The target was a DUF4399 domain-containing protein.

Target sequence: MLSNLRNTLLKCTAAVLLCTTYGQAIALEPSKAATNAEVFFIEPKNGAEITGPVTIKFGIKNMTVIPAGVQHPYSGHHHLLIDVDKLPDLKSPIPADANHRHFGKGQTEATLELEPGEHTLQLLLGDHFHIPHDKPVLSEKITITVKAKPAAAAK

Starting nanobody (VHH), numbered sequentially along the chain: QVQLQESGGGLVQPGSSLRLSCAASGFDFKWYNMAWVRQAPGKGPEWVSSIDGDDGGAWYATSVKGRFSISRDNPSKTLYLQMNSLRPEDSAVYYCARSETLPGLSGIDYRGQGTQVTVSS

In silico complex, binder last:
Amino acid sequence: MLSNLRNTLLKCTAAVLLCTTYGQAIALEPSKAATNAEVFFIEPKNGAEITGPVTIKFGIKNMTVIPAGVQHPYSGHHHLLIDVDKLPDLKSPIPADANHRHFGKGQTEATLELEPGEHTLQLLLGDHFHIPHDKPVLSEKITITVKAKPAAAAK
Amino acid sequence: QVQLQESGGGLVQPGSSLRLSCAASGFDFKWYNMAWVRQAPGKGPEWVSSIDGDDGGAWYATSVKGRFSISRDNPSKTLYLQMNSLRPEDSAVYYCARSETLPGLSGIDYRGQGTQVTVSS
Repeated sequence: MLSNLRNTLLKCTAAVLLCTTYGQAIALEPSKAATNAEVFFIEPKNGAEITGPVTIKFGIKNMTVIPAGVQHPYSGHHHLLIDVDKLPDLKSPIPADANHRHFGKGQTEATLELEPGEHTLQLLLGDHFHIPHDKPVLSEKITITVKAKPAAAAK
Repeated sequence: QVQLQESGGGLVQPGSSLRLSCAASGFDFKWYNMAWVRQAPGKGPEWVSSIDGDDGGAWYATSVKGRFSISRDNPSKTLYLQMNSLRPEDSAVYYCARSETLPGLSGIDYRGQGTQVTVSS
């Protein structure tokens, strides 16, 4: 049973204020992914060598990209996993840090500065609460090599 | 080195407003959620508010909702807390915190030195 941690915290806070209700027992149902939902890298390609900032173009099939915080059937927003060996818990909100990047405005493209070296990239769709869908919508993991950008006026 | 430095606290009367600021450095600010946590003397830490790094989605403890407003400016790597209609029970040390999650204390991995807010009764 999926823990309703986010709703439990919110409902528990409300219940503590009123001391009247207890919402911890009900798990949220996962948001549903459409049949044959896919996310994938339009760019870069697996094995790409890139100098300087990395432009990533996010592809999607059979799902709609919408901003975080908006609940709509068969919808979500992109999360980029960078150098993540083990997937996060697919029944909890996806972390937000240097290795788990949120694109919660509904972006389908980003330009990132990554340290020189080899990096793995993988896409994972999140719902309005940043939680993966019932059938997680994951891309294949790709590997790229980043070379130091020219020293000229960076930015 | 993650560094978080709060400012803007002070001694005020009930009903007053204060704006807290937090200067962040040592990490890529926009990829992290941020939070405010407060701690009154002799009490445990209390989560106040959180804000998503990208979409700006904001969450508030029930005790401050409607009175406090969290915001951030990613280019300047600065987090803010606008506190209106301050009450004596808002008196605490307020900490800027970095978080990997949203509501609550559970995702917090770094916090600053704090800034004192005192609301006289």

All structures and binding changes described here were predicted by computation, and none was measured.

## Trial 1: Tyr32Arg

For the Tyr32Arg variant, the predicted interface was weaker than that of the starting design. In CDR1 of the binder, Tyr32 had rested against target Asp97 and hydrogen-bonded to the backbone of target Ala98. Arginine could in principle pair with that aspartate, but the variant could not be placed reliably on the target. A long, flexible cation was probably a poor substitute for the flat ring. The starting design remained the running best.

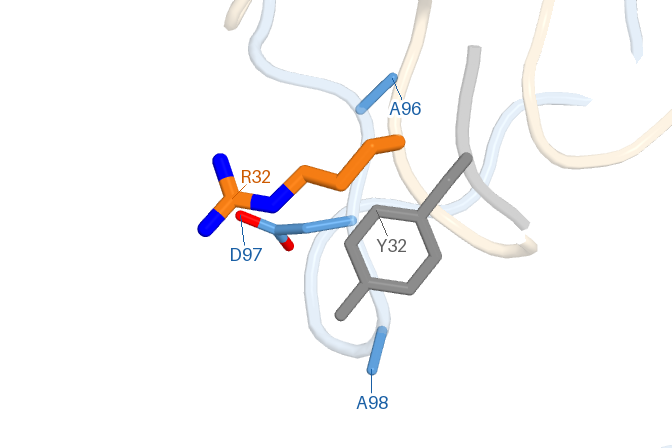
Binder change Tyr32Arg beside target Ala96, Asp97 and Ala98, with the old side chain in gray, the new one in orange and target residues in blue. Throughout, dashed lines are the polar contacts of just the one model drawn; the discussion ignores those that don't recur across predictions.

## Trial 2: Asp54Thr

In the predictions, the Asp54Thr variant seemed to bind less strongly than the running best. Binder Asp54, in CDR2, had lain against target His102 and Phe103 and formed hydrogen bonds to Gln107 and the backbone of Gly104 and Lys105. No dependable arrangement emerged with threonine. A carboxylate is well suited to accepting hydrogen bonds from backbone amides, and a lone hydroxyl probably could not sustain that network.

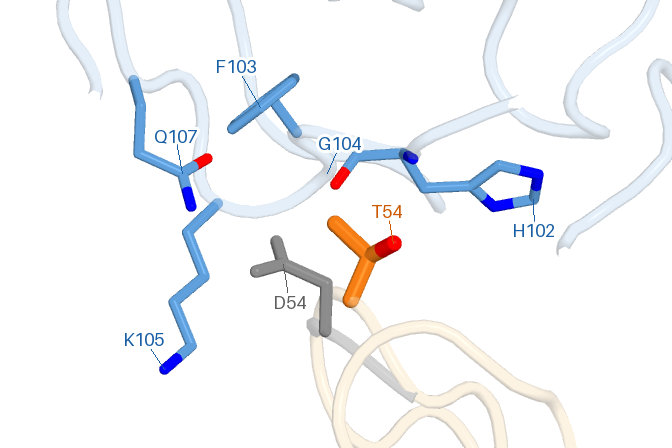
Asp54Thr, overlaid on the earlier design's position, with target His102, Phe103, Gly104, Lys105 and Gln107.

## Trial 3: Asp55Trp

Predicted affinity was compromised by Asp55Trp, and the change was dropped. Binder Asp55, also in CDR2, had sat against target Ala68 and Gly104. With tryptophan, the binding geometry was uncertain. Such small target residues let a loop approach close to their backbone, so the large indole may not have fitted, although loss of the charge could also have mattered.

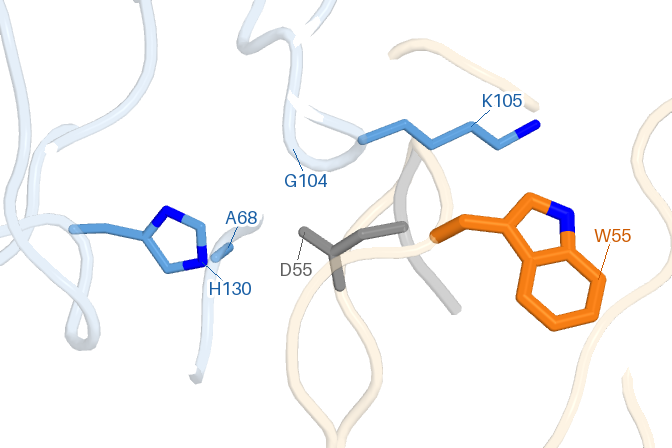
Asp55Trp with target Ala68, Gly104, Lys105 and His130.

## Trial 4: Asp54Val

Set against Asp54Val, the running best was expected to remain the better binder. Valine had no polar side-chain atoms to take over the aspartate's hydrogen bonds to target Gly104, Lys105 and Gln107, and it yielded no trustworthy complex. Together with the similarly shaped threonine, it suggested that roughly matching the size of aspartate was not enough.

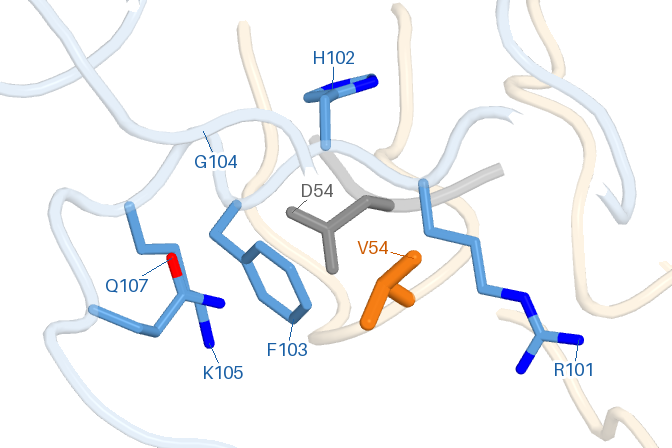
Asp54Val with target Arg101 through Lys105 and Gln107.

## Trial 5: Asp54Ile

The binder bearing Asp54Ile was predicted to hold the target less well than the running best. Isoleucine offered more nonpolar surface for target His102 and Phe103, but again the binder's placement was unresolved. The likely cost was the same as with valine, since polar groups on the target lost their partner.

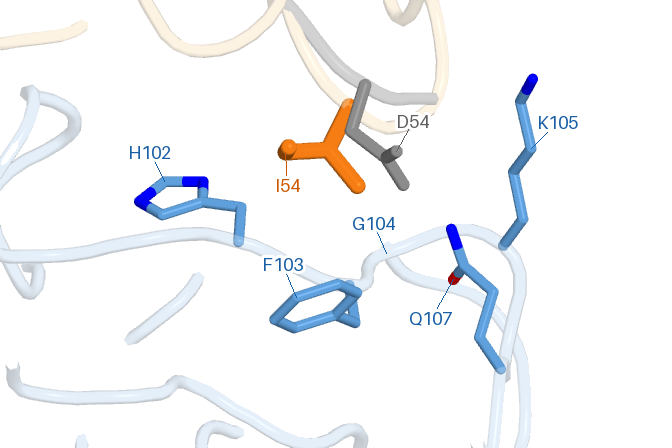
Asp54Ile, overlaid on the earlier design's position, with target His102 through Lys105 and Gln107.

## Trial 6: Glu100Ser

For the Glu100Ser variant, the modelled interface was stronger, and it became the running best. Binder Glu100, in CDR3, had made a backbone-to-backbone hydrogen bond with target Ala96 while holding its negative charge near target Asp97. Serine kept that bond and removed the charge. The gain most plausibly came from relieving repulsion between the two carboxylates.

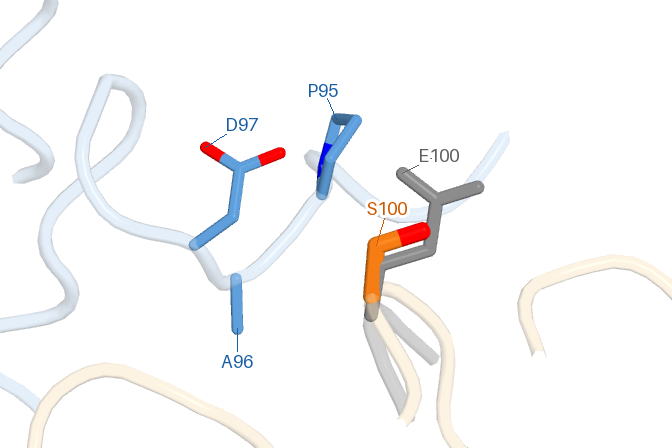
Glu100Ser with target Pro95, Ala96 and Asp97.

## Trial 7: Leu102Phe

As modelled, the Leu102Phe variant appeared to bind less strongly than the running best, and it was not kept. Binder Leu102, in CDR3, had only grazed target His130, whereas phenylalanine pressed against both Phe129 and His130.

Contacts also shifted in CDR2. Binder Asp52 still touched target His102 but lost its hydrogen bond to it, and binder Asp55 lost the one it was by then making to target His130. Binder Asp54 gave up its contact with target His102 and gained a backbone hydrogen bond to target Lys105. The extra aromatic contact apparently did not repay the disturbed polar network.

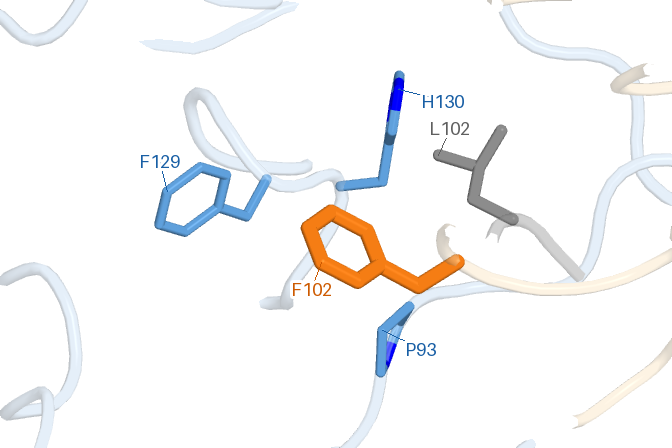
Leu102Phe with target Pro93, Phe129 and His130.

## Trial 8: Asp55Ser

Computed affinity was severely compromised by Asp55Ser, so the running best stood. Binder Asp55 had touched target Ala68 and Gly104 and hydrogen-bonded to His130, while the serine variant had no well-defined binding mode. Since both a small residue and a large one had now fared worse, crowding alone could not explain this position. The carboxylate itself seemed to matter.

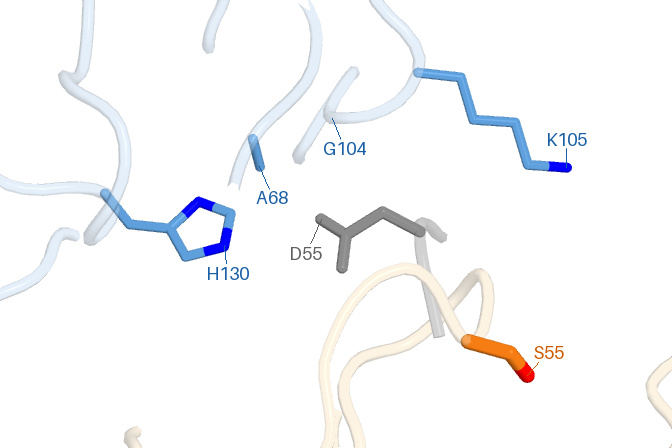
Asp55Ser, overlaid on the earlier design's position, with target Ala68, Gly104, Lys105 and His130.

## Trial 9: Gly57Leu

With Gly57Leu, the running best was outperformed in predicted binding, and the change was carried forward alongside Glu100Ser. Binder Gly57, in CDR2, had made no lasting contact with the target. Leucine reached target Ala68 and Gly69. It probably helped by covering these small residues with nonpolar surface, from a position that had no existing interaction to sacrifice.

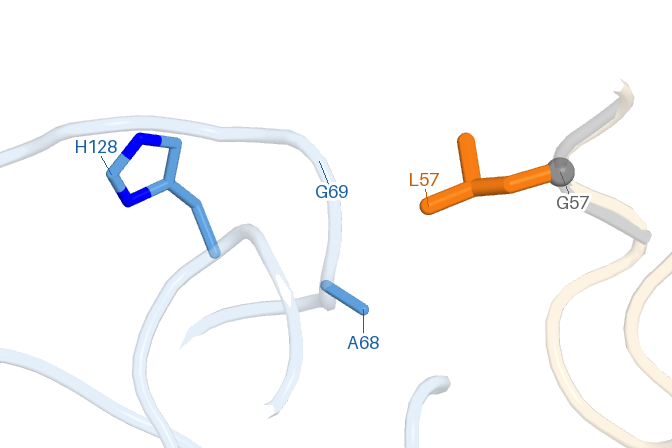
Gly57Leu, with the old binder overlaid on the new complex, beside target Ala68, Gly69 and His128.

## Trial 10: Asp54Trp

The binder bearing Asp54Trp was predicted to stick to the target far worse than the running best. The aspartate had still been touching target His102 and hydrogen-bonding to Gly104, Lys105 and Gln107, and no convincing complex formed with tryptophan. Bulk may have added to the penalty, but every replacement tried here shared the loss of a compact, charged hydrogen-bond acceptor.

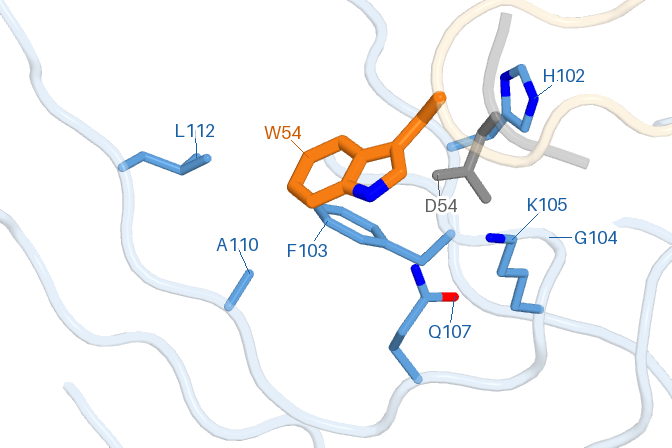
Asp54Trp with target His102 through Lys105, Gln107, Ala110 and Leu112.

## Trial 11: Pro103Ser

For the Pro103Ser variant, computed binding was better, and it became the running best. Neither proline nor serine at this CDR3 position touched the target consistently, and binder Asp52 lost its hydrogen bond to target His130. The contacts therefore did not explain the gain. Removing proline's backbone constraint may have let the loop settle more favorably.

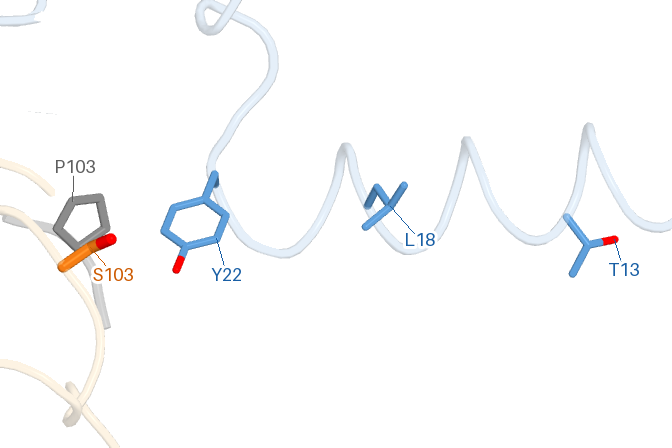
Pro103Ser with target Thr13, Leu18 and Tyr22.

## Trial 12: Leu102Ser

The Leu102Ser variant seemed, by prediction, to bind more strongly than the running best, and the change was kept. Leucine's glancing contact with target His130 gave way to an equally faint one between serine and target Pro93, while binder Leu57 lost contact with target Ala68. These shifts offered no clear explanation. Given the phenylalanine result, a small polar residue may simply have been easier to accommodate at the edge of the interface.

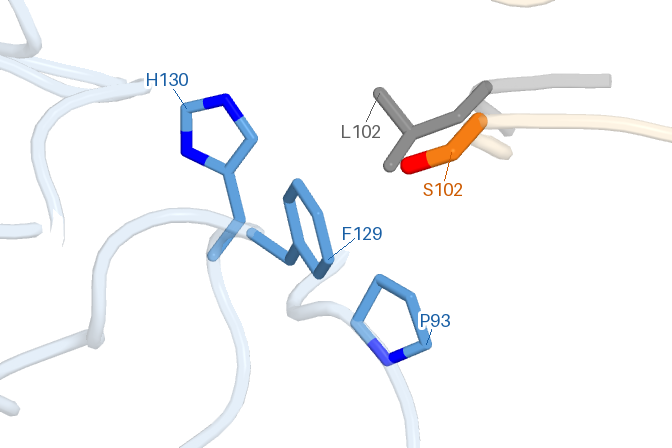
Leu102Ser with target Pro93, Phe129 and His130.

## Trial 13: Gly107Tyr

Predicted affinity fell sharply with Gly107Tyr, and glycine was retained. Neither residue at this CDR3 position made persistent contact with the target, so the contacts left the loss unexplained. Glycine allows backbone angles that other residues disfavor, and the loop may have depended on that freedom or on the empty space.

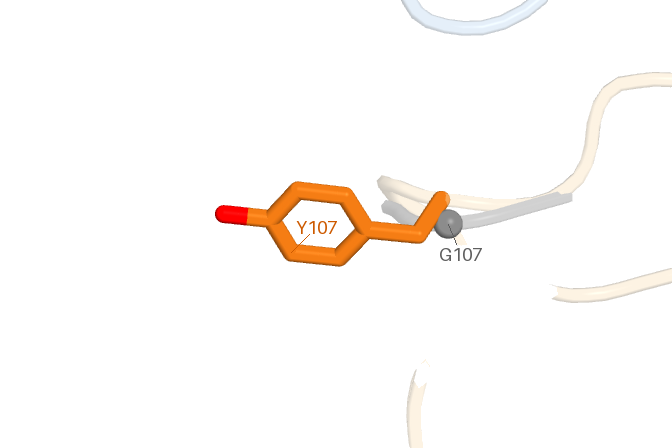
Gly107Tyr, with the old binder overlaid on the new complex and no target residue near enough to draw.

## Trial 14: Tyr32Phe

With Tyr32Phe, the running best was roughly matched in modelled binding, and tyrosine stayed. By this stage binder Tyr32 lay against target Asp97 and Ala98 without its earlier hydrogen bond, and phenylalanine made the same contacts. Read alongside the arginine variant, this suggested that the ring mattered and the hydroxyl was dispensable in this design.

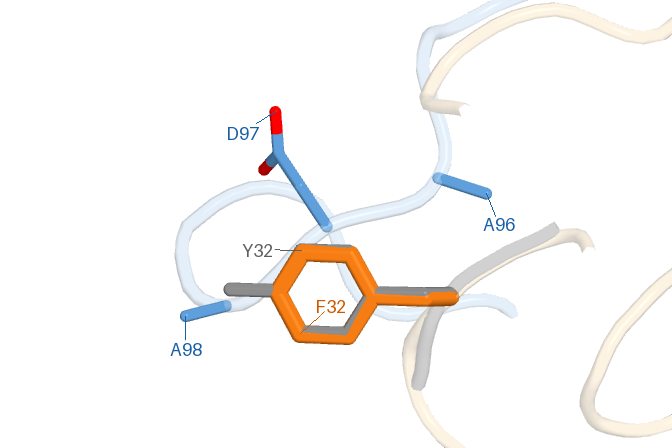
Tyr32Phe with target Ala96, Asp97 and Ala98.

## Trial 15: Asp55Tyr

The binder bearing Asp55Tyr was expected to hold the target far less well than the running best, and it was set aside. Tyrosine kept the contacts with target Ala68 and Gly104 and added Pro67 and Lys105. However, the hydrogen bond to target His130 disappeared, as did the one from binder Asp52 to target His102. Broader contact apparently could not replace the carboxylate, consistent with the tryptophan and serine results.

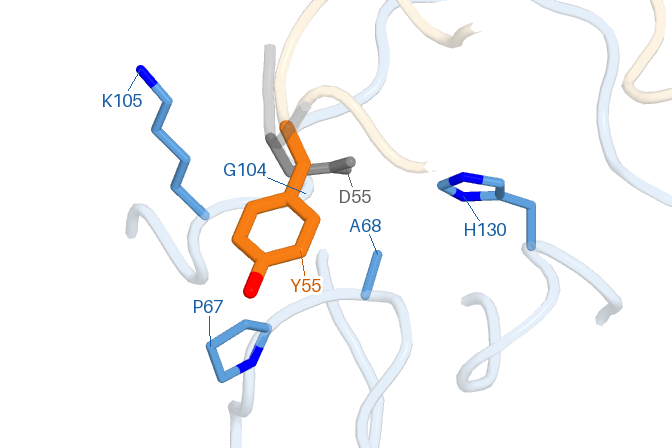
Asp55Tyr with target Pro67, Ala68, Gly104, Lys105 and His130.

## The final design

The overall best carried Gly57Leu, Glu100Ser, Leu102Ser and Pro103Ser, and was predicted to bind far better than the starting design.

Final sequence: QVQLQESGGGLVQPGSSLRLSCAASGFDFKWYNMAWVRQAPGKGPEWVSSIDGDDGLAWYATSVKGRFSISRDNPSKTLYLQMNSLRPEDSAVYYCARSSTSSGLSGIDYRGQGTQVTVSS

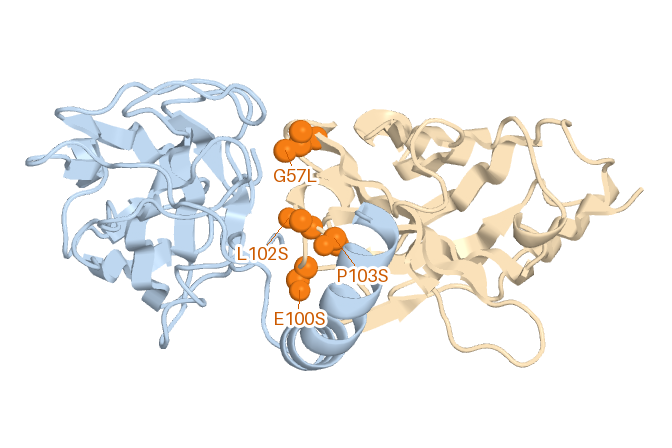
The whole final complex, with the target in pale blue, the binder in pale orange and side chains that differ from the start as orange spheres.

## What the predictions favored

In the confidently modelled final complex, CDR2 supplied a polar core. Binder Asp52 hydrogen-bonded to target His102, Asp54 to target Gln107 and the Gly104 and Lys105 backbone, and Asp55 to target His130. The predictions favored aspartate over every alternative tried at 54 and 55, while 52 was not varied. Beside this core they favored a nonpolar leucine at 57, which ended up against target Gly69, Phe129 and His130.

CDR1 supplied aromatic surface. Binder Trp31, also never varied, lay against target Arg101, Phe103 and Leu112 and shared a backbone hydrogen bond with Asp97. Binder position 32 accepted either tyrosine or phenylalanine against target Asp97 and Ala98.

In CDR3, the predictions favored small, neutral residues: serine at 100, whose backbone bonded to target Ala96, serines at 102 and 103, and glycine at 107. They disfavored a negative charge near target Asp97, arginine at binder position 32, bulky rings at binder positions 102 and 107, and added contact that came at the expense of the CDR2 hydrogen bonds.